# Side-chain replacements in an antibody Fv against Pseudomonas CsbD

The target was the general stress protein CsbD from Pseudomonas.

Target sequence: MISFGAPVRKGQWLQQIAAAKATWGKLSEVELRQCQGHAPTLAGMVRQCYAISHEAAEKQVDRFFDKYCV

Starting Fv: VH: QVQLPESGPRLVKPSETLSLTCSVSGESISNGYSFWTWIRQHPGKGLEWIGNILFTGRAAYSPSLKTRLTISIDTSKNQFYLRLNSATAADTAVYYCARTLYIYDDDYSYYLIIDVWGQGTTVTVSS VL: DIVMTQSPLSLPVTPGEPASISCRSSQSLLDSKGRSFLDWYLQKPGQSPQLLIYLASNRASGVPDRFSGSGSGTYFTLKISRVEAEDVGVYYCMQNSHLPRTFGQGTKVEIK

A model of the two together, with the target as the first chain:
Amino acid sequence: MISFGAPVRKGQWLQQIAAAKATWGKLSEVELRQCQGHAPTLAGMVRQCYAISHEAAEKQVDRFFDKYCV
Amino acid sequence: QVQLPESGPRLVKPSETLSLTCSVSGESISNGYSFWTWIRQHPGKGLEWIGNILFTGRAAYSPSLKTRLTISIDTSKNQFYLRLNSATAADTAVYYCARTLYIYDDDYSYYLIIDVWGQGTTVTVSS
Amino acid sequence: DIVMTQSPLSLPVTPGEPASISCRSSQSLLDSKGRSFLDWYLQKPGQSPQLLIYLASNRASGVPDRFSGSGSGTYFTLKISRVEAEDVGVYYCMQNSHLPRTFGQGTKVEIK
Repeated sequence: MISFGAPVRKGQWLQQIAAAKATWGKLSEVELRQCQGHAPTLAGMVRQCYAISHEAAEKQVDRFFDKYCV
Repeated sequence: QVQLPESGPRLVKPSETLSLTCSVSGESISNGYSFWTWIRQHPGKGLEWIGNILFTGRAAYSPSLKTRLTISIDTSKNQFYLRLNSATAADTAVYYCARTLYIYDDDYSYYLIIDVWGQGTTVTVSS
Repeated sequence: DIVMTQSPLSLPVTPGEPASISCRSSQSLLDSKGRSFLDWYLQKPGQSPQLLIYLASNRASGVPDRFSGSGSGTYFTLKISRVEAEDVGVYYCMQNSHLPRTFGQGTKVEIK
């Protein structure tokens, strides 16, 4: 069975939408809310929107969650 | 089980628009972690990734097709779509819809794979 | 775009014997954690492609032990230790390090 990852931290994520928008200005606020704090989905969105490597997107998302959603 | 049947016209005239539908069954297209994908296979050539779309409506496109390509989604119908304008004979291919989603493993927590493919539909661009 | 080059393009095999397919990328697929973003797909006759190996060496669910993947960086190998008749089809490597995702040309494996 394919795992979808860690539980979503929806409450903390919604408090950090302004910071997420400032970090990833090319993503819309609606899209950021819709990912519901699911880090792998956000990394996939960042990877595609910014045309960066898998690892680069993963690192950006991990750093954001470490800073704002601990 | 997730199934991804493709549908649409099988014969397209040059300069016209190639339009295909993928009907998703067995799960919601809005599951928040799937990247709904189009891939094509050329006669005598290999596979080519065309692009994908997330349930938010944000699409990513292969640079070689970007100027002619639109991928769209209708979450209420559980469907996503391919539209390729100004078709040429080079667009003759078998077209697959597919699901790209995450796997989680000790060392692979954010890795995306293409785990489900449709049966494919052949589109011929010819006079 | 990252160019993926497979060899050979055609591989006639005898059942019971080993088979090997190589894949080379135009740039490294290796990340700082030691992961190589290379997947293998098999398309059996009349079927859609299916995932065999992900991240260079991990067998997908339900894939027999006779399939193994190896390699790192720019050079990768898929091996079938003892080919069975059901293993015929076209094998593709795909890089998933950078967009667009790109495939090798395919290796057609067929019975002699």

The site ran across helices carrying E31, G44, M45, R47, Q48, H54, E55 and E58, and took in loop residues near F4 and K26. Binder residues are labelled heavy or light and numbered sequentially along each chain; unlabelled residues belong to the target.

All structures and binding effects were predicted by computation, and none was measured. Each step was compared with the reference, the best design up to that point, which changed only where stated.

## 1. Heavy F35V/light R35K

Heavy F35 lay against G44 and Q48, and light R35 formed a salt bridge with E58. With both replaced, the Fv was expected to be a much weaker binder. No reliable complex emerged. Valine removed an aromatic ring and lysine altered the geometry of the charge, but this step could not separate their effects.

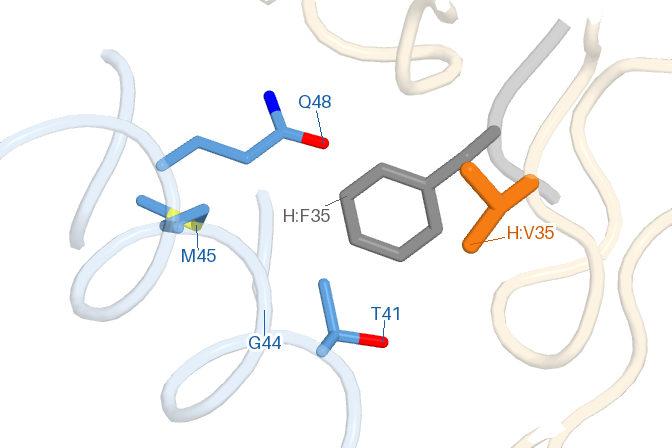
Heavy F35V near target T41, G44, M45 and Q48, with the old side chain gray, the new one orange and target residues blue. Throughout, dashed lines are the polar contacts of just the one model drawn; some don't hold up in repeat predictions, and the text doesn't count them.

## 2. Heavy F35L

The ring against G44 and Q48 was next replaced on its own, by leucine. The modelled interaction got far weaker, and the Fv could not be placed with confidence. Since both aliphatic replacements fared badly, the bulk or flat shape of phenylalanine probably mattered, whether for touching the helix or supporting nearby loops.

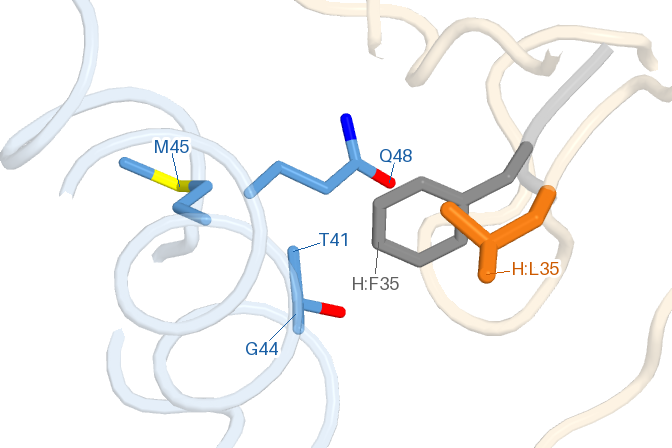
Heavy F35L with target T41, G44, M45 and Q48.

## 3. Light N96W

Light N96 hydrogen-bonded to R47 through both backbone and side chain. Tryptophan was expected to make little difference. It kept the backbone bond and leaned on H54, perhaps offsetting the lost side-chain bond. Elsewhere, heavy-chain contacts shifted toward G44 and M45, and heavy R58 lost its bond to the K26 backbone.

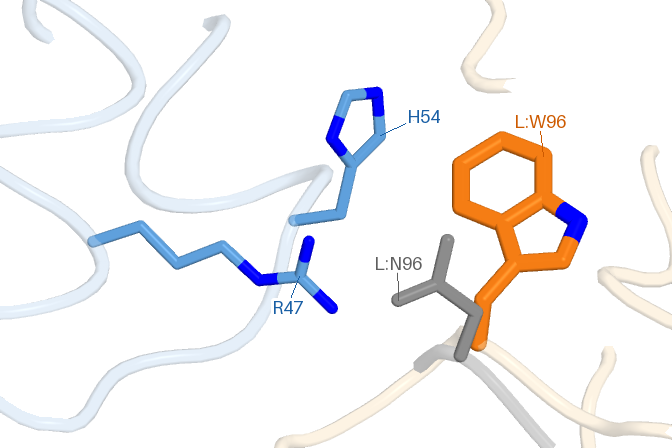
Light N96W with target R47 and H54.

## 4. Light L99I

Light L99 rested on Q48. Changing it to isoleucine left the modelled interaction about as strong as before. The isomer still reached Q48, suggesting that either branching pattern fitted, although heavy Y110 lost its contacts with A39 and D62.

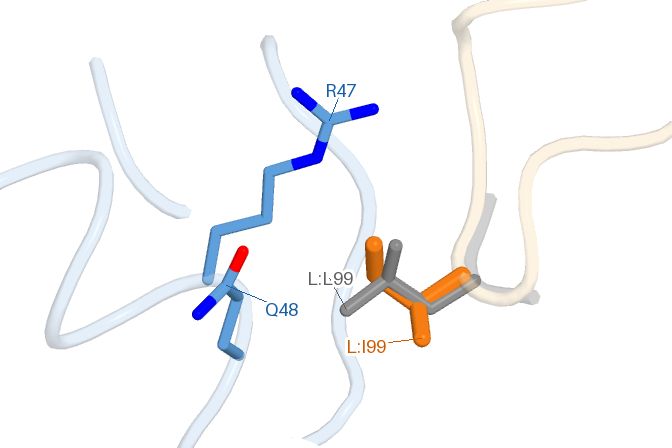
Light L99I with target R47 and Q48.

## 5. Light S32R

Light S32 made backbone and side-chain hydrogen bonds to E55. Arginine here was expected neither to help nor to hurt. It kept the backbone bond and lay along E55 without forming a salt bridge. Its charge also came close to K59, which may have cancelled any attraction to the acidic patch.

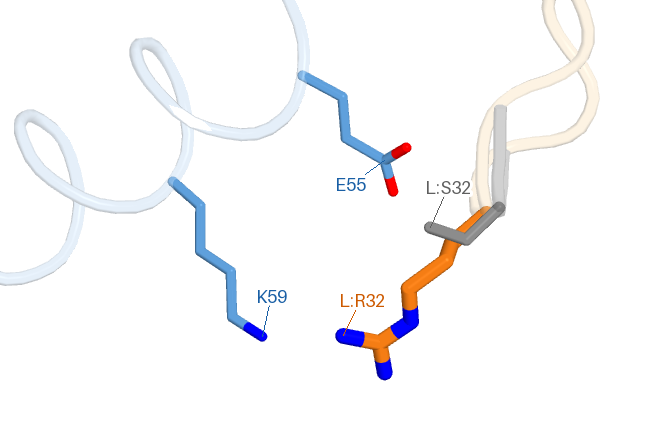
Light S32R with target E55 and K59.

## 6. Heavy I113F

Heavy I113 only grazed I2. The phenylalanine variant was expected to bind about as well as the reference. The ring found no lasting target contact, consistent with a peripheral position, while heavy Y110 added a backbone hydrogen bond to E58.

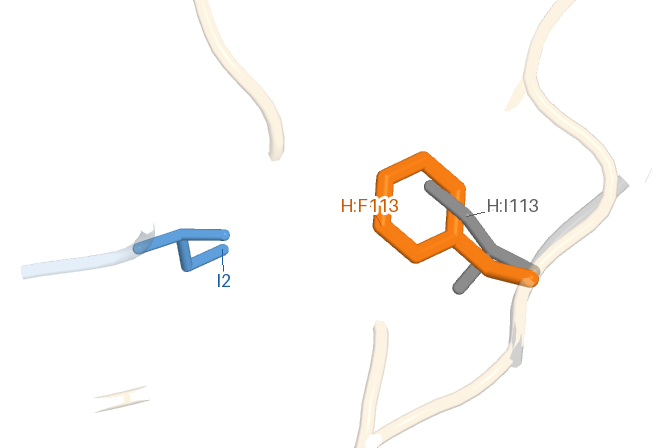
Heavy I113F with target I2.

## 7. Heavy Y110L

Heavy Y110 packed against A39, P40 and E58, and hydrogen-bonded to D62 and, through its backbone, to H54. Leucine was expected to hurt severely. The prediction no longer settled on a binding mode, probably because the shorter, nonpolar side chain could not span these parts of the site as tyrosine had.

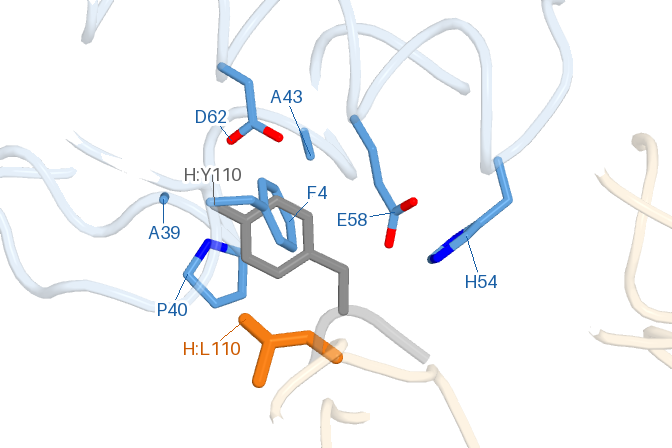
Heavy Y110L with target A39, P40, H54, E58 and D62.

## 8. Heavy Y102F

Heavy Y102 touched P40, T41 and G44 and hydrogen-bonded to the backbone of P40 and G44. Without its hydroxyl, the Fv was expected to be a stronger binder, and this variant became the reference. The ring now packed against F4, G5, H38 and P40, while heavy Y110 lost its bond to D62. Releasing the polar tether may have let the ring settle into a better-fitting spot.

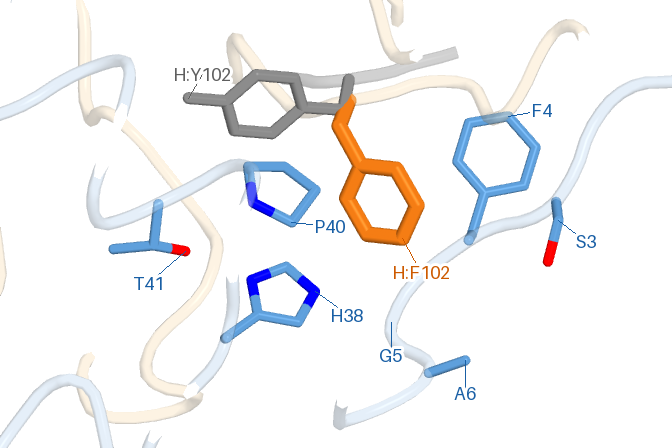
Heavy Y102F with target F4, G5, H38, P40 and T41.

## 9. Light S97F

Light S97 shared a backbone-to-backbone hydrogen bond with H54. With phenylalanine there, the modelled interaction got weaker, and the placement of the Fv became uncertain. Such a bond requires close approach of the two chains, which a bulky ring may have obstructed.

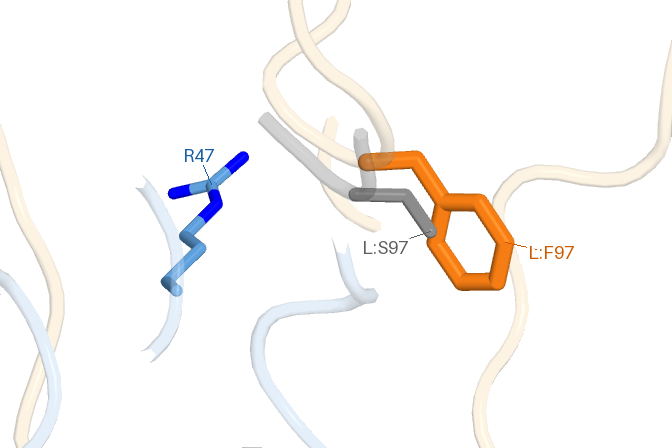
Light S97F with target R47.

## 10. Heavy G32I

Heavy G32 contributed only a backbone hydrogen bond to T41. Isoleucine was expected to help and was carried into the reference. It preserved that bond and added packing against H38, while light S97 gained a backbone bond to R47. The side chain probably filled space that glycine had left empty.

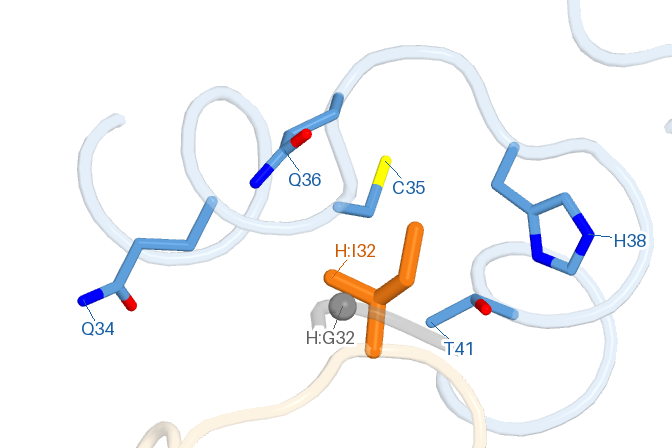
Heavy G32I with target Q34, C35, Q36, H38 and T41.

## 11. Heavy L54F

Heavy L54 sat against M45. Enlarging it to phenylalanine produced no clear change in the modelled interaction. The ring likewise touched only M45, so one hydrophobic contact had apparently been exchanged for an equivalent one.

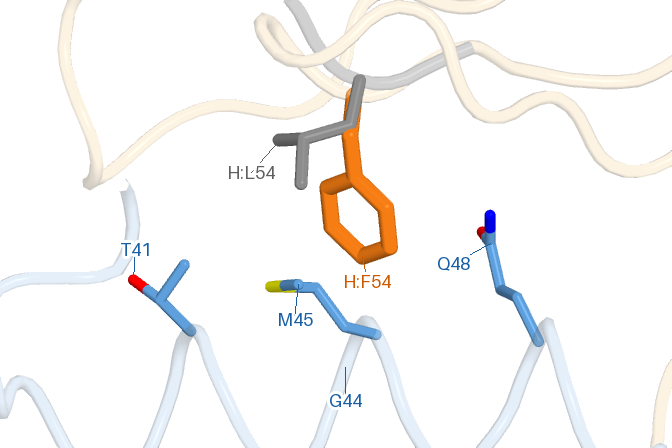
Heavy L54F with target T41, G44, M45 and Q48.

## 12. Heavy A60Y/Y104M

Heavy A60 touched Q48, while heavy Y104 covered F4, G5 and P40 and hydrogen-bonded to H38. Together, the replacements were expected to leave binding much the same. Heavy Y60 stayed on Q48, and heavy M104 moved toward I2, S3 and F4. Heavy Y110 regained D62, heavy Y111 reached H54 and heavy R58 left C49, so gains and losses may have balanced.

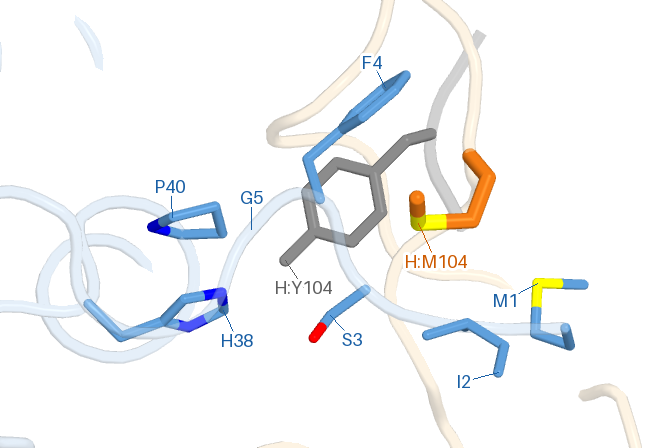
Heavy Y104M with target I2, S3, F4, G5, H38 and P40.

## 13. Light H98E

Light H98 lay against S53. The glutamate variant was expected to be a far weaker binder. It still touched S53, so the contacts did not explain the loss. An added negative charge near a target region containing E55 and E58 was one possible cause.

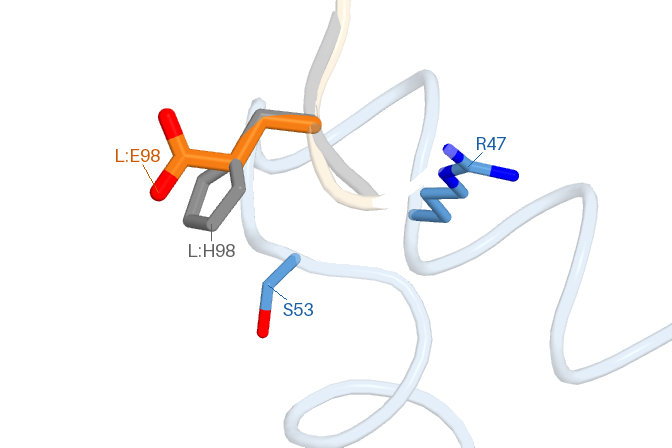
Light H98E with target R47 and S53.

## 14. Heavy F102Y/light H98E

In the reference, heavy F102 packed against P40 and T41, and light H98 against S53. Restoring the tyrosine while introducing glutamate was expected to hurt, though less sharply than glutamate alone. Heavy Y102 touched P40, G44 and H54 without its earlier hydrogen bonds, and light E98 merely brushed R47. Light H98E probably contributed to the loss, but the contacts did not show why the pair fared less badly.

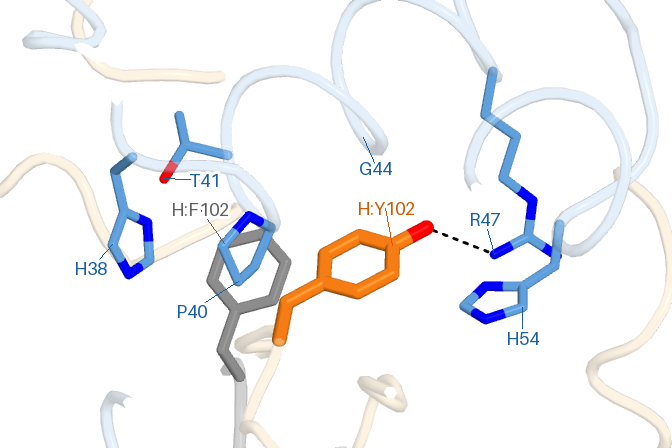
Heavy F102Y with target H38, P40, T41, G44, R47 and H54.

## 15. Heavy L54F/L112D

Heavy L54 rested on M45, and heavy L112 made only marginal contact with R47. With both replaced, the modelled interaction got much stronger, and the pair entered the reference.

Heavy D112 formed a salt bridge with R47. Heavy F54 spread across T41, G44, M45 and Q48, while heavy F35 withdrew from G44 and Q48. Heavy I32 and heavy F102 gained contacts with H38, and heavy Y104 reached A6. Because heavy L54F alone had been neutral, the aspartate was probably needed, plausibly by pairing with a charge that leucine could not satisfy. It was never tested alone, so the two may have cooperated.

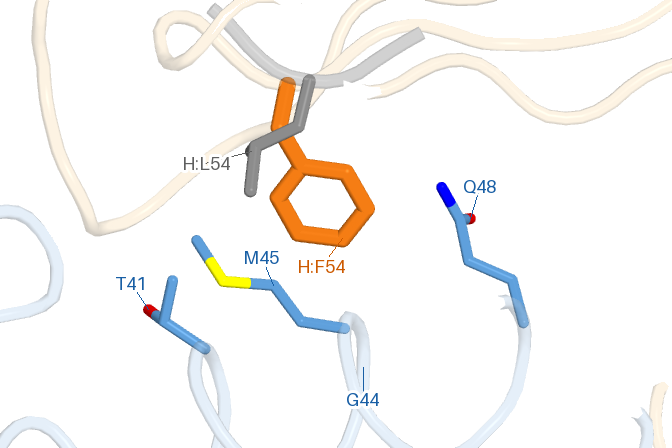
Heavy L54F with target T41, G44, M45 and Q48.

## 16. Heavy Y104E/light S36N

Heavy Y104 covered F4, G5, A6 and P40, whereas light S36 had no persistent target contact. The double variant was expected to be neither a stronger nor a weaker binder. Heavy E104 barely reached P40, light N36 remained out of contact, and heavy Y110 gained packing on D62. As in step 12, the ring at heavy 104 appeared dispensable.

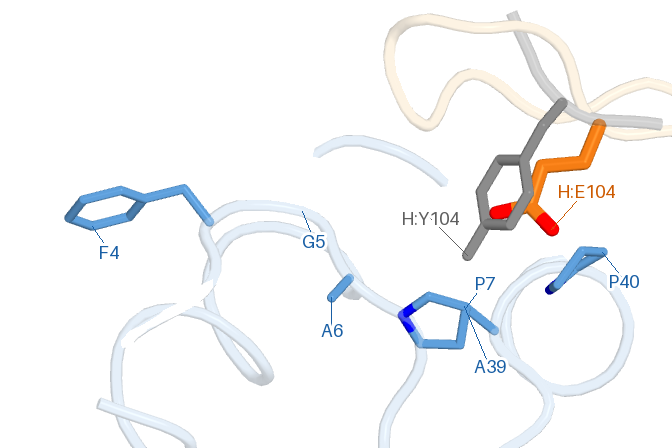
Heavy Y104E with target F4, G5, A6 and P40.

## 17. Heavy Y108G

Heavy Y108 lay over D62 and D66. Removing its side chain left the modelled interaction essentially unchanged. Glycine made no stable contact, and light K33 lost a salt bridge to D62. Light S32 gained a hydrogen bond to K59, and heavy R58 traded packing on L27 and C49 for a backbone bond to Q48. Either these shifts compensated or the ring had contributed little.

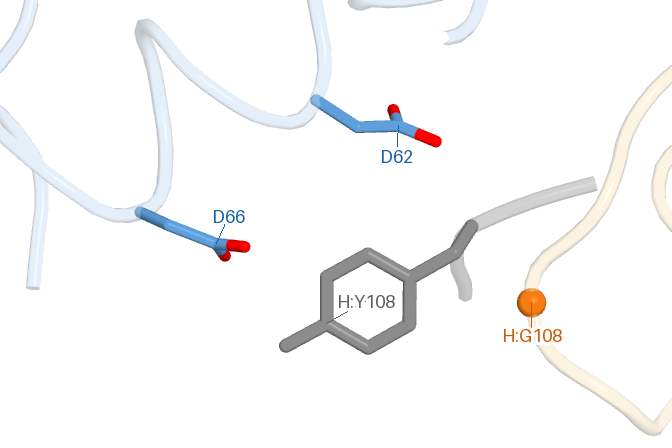
Heavy Y108G with target D62 and D66.

## 18. Heavy F55L/light F37W

Heavy F55 packed against Q34, and light F37 against H54. This combination was expected to hurt. Heavy L55 scarcely reached Q34, while light W37 stayed on H54. Despite new contacts to F4 and Q48, heavy F54, F102 and Y108 lost T41, H38 and D62, respectively. Looser heavy-chain packing may have been the cause, but neither replacement was isolated.

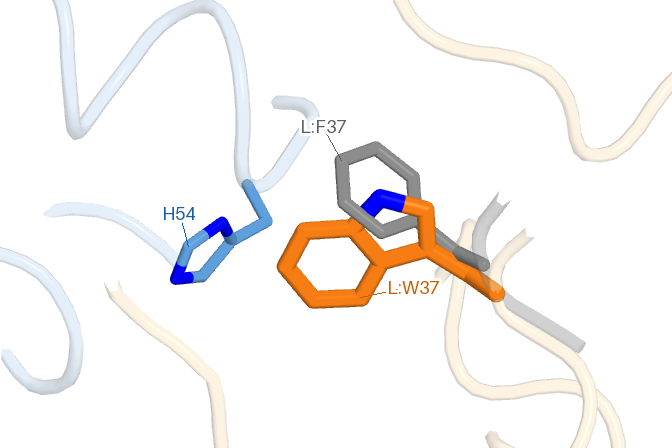
Light F37W with target H54.

## The final design and what the target favors

The best design was the reference from step 15, carrying heavy G32I/L54F/Y102F/L112D and the original light chain. It was expected to be a much stronger binder than the starting Fv, and its interface was predicted with confidence.

Final Fv: VH: QVQLPESGPRLVKPSETLSLTCSVSGESISNIYSFWTWIRQHPGKGLEWIGNIFFTGRAAYSPSLKTRLTISIDTSKNQFYLRLNSATAADTAVYYCARTLFIYDDDYSYYDIIDVWGQGTTVTVSS VL: DIVMTQSPLSLPVTPGEPASISCRSSQSLLDSKGRSFLDWYLQKPGQSPQLLIYLASNRASGVPDRFSGSGSGTYFTLKISRVEAEDVGVYYCMQNSHLPRTFGQGTKVEIK

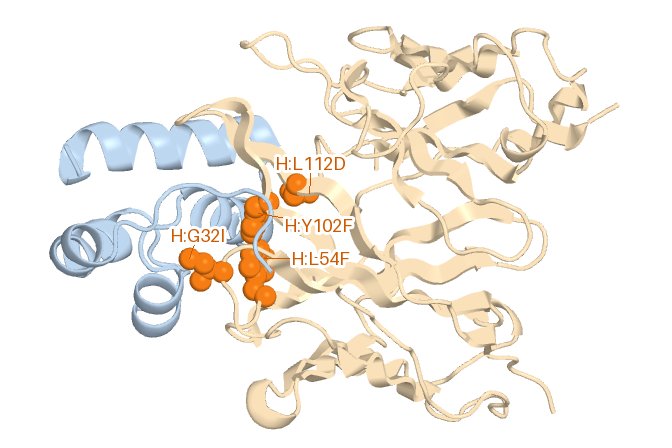
The final complex, with the target pale blue, the binder pale orange and side chains that differ from the start as orange spheres.

The predictions favored hydrophobic coverage of the stretch from H38 to M45, with isoleucine at heavy 32 and phenylalanine at heavy 102. The largest gain paired phenylalanine at heavy 54 with an aspartate at heavy 112 facing R47. They also favored keeping tyrosine at heavy 110 and, at least in the starting design, phenylalanine at heavy 35. Salt bridges from heavy R58 to E31 and from light K33 and light R35 to E58 persisted, though none was tested in isolation.

Heavy 104, 108 and 113 and light 32, 96 and 99 tolerated the replacements tried without gain. The changes to avoid, by these predictions, were smaller aliphatic residues at heavy 35 or 110, a bulky ring at light 97, glutamate at light 98, and the heavy F55L/light F37W pair.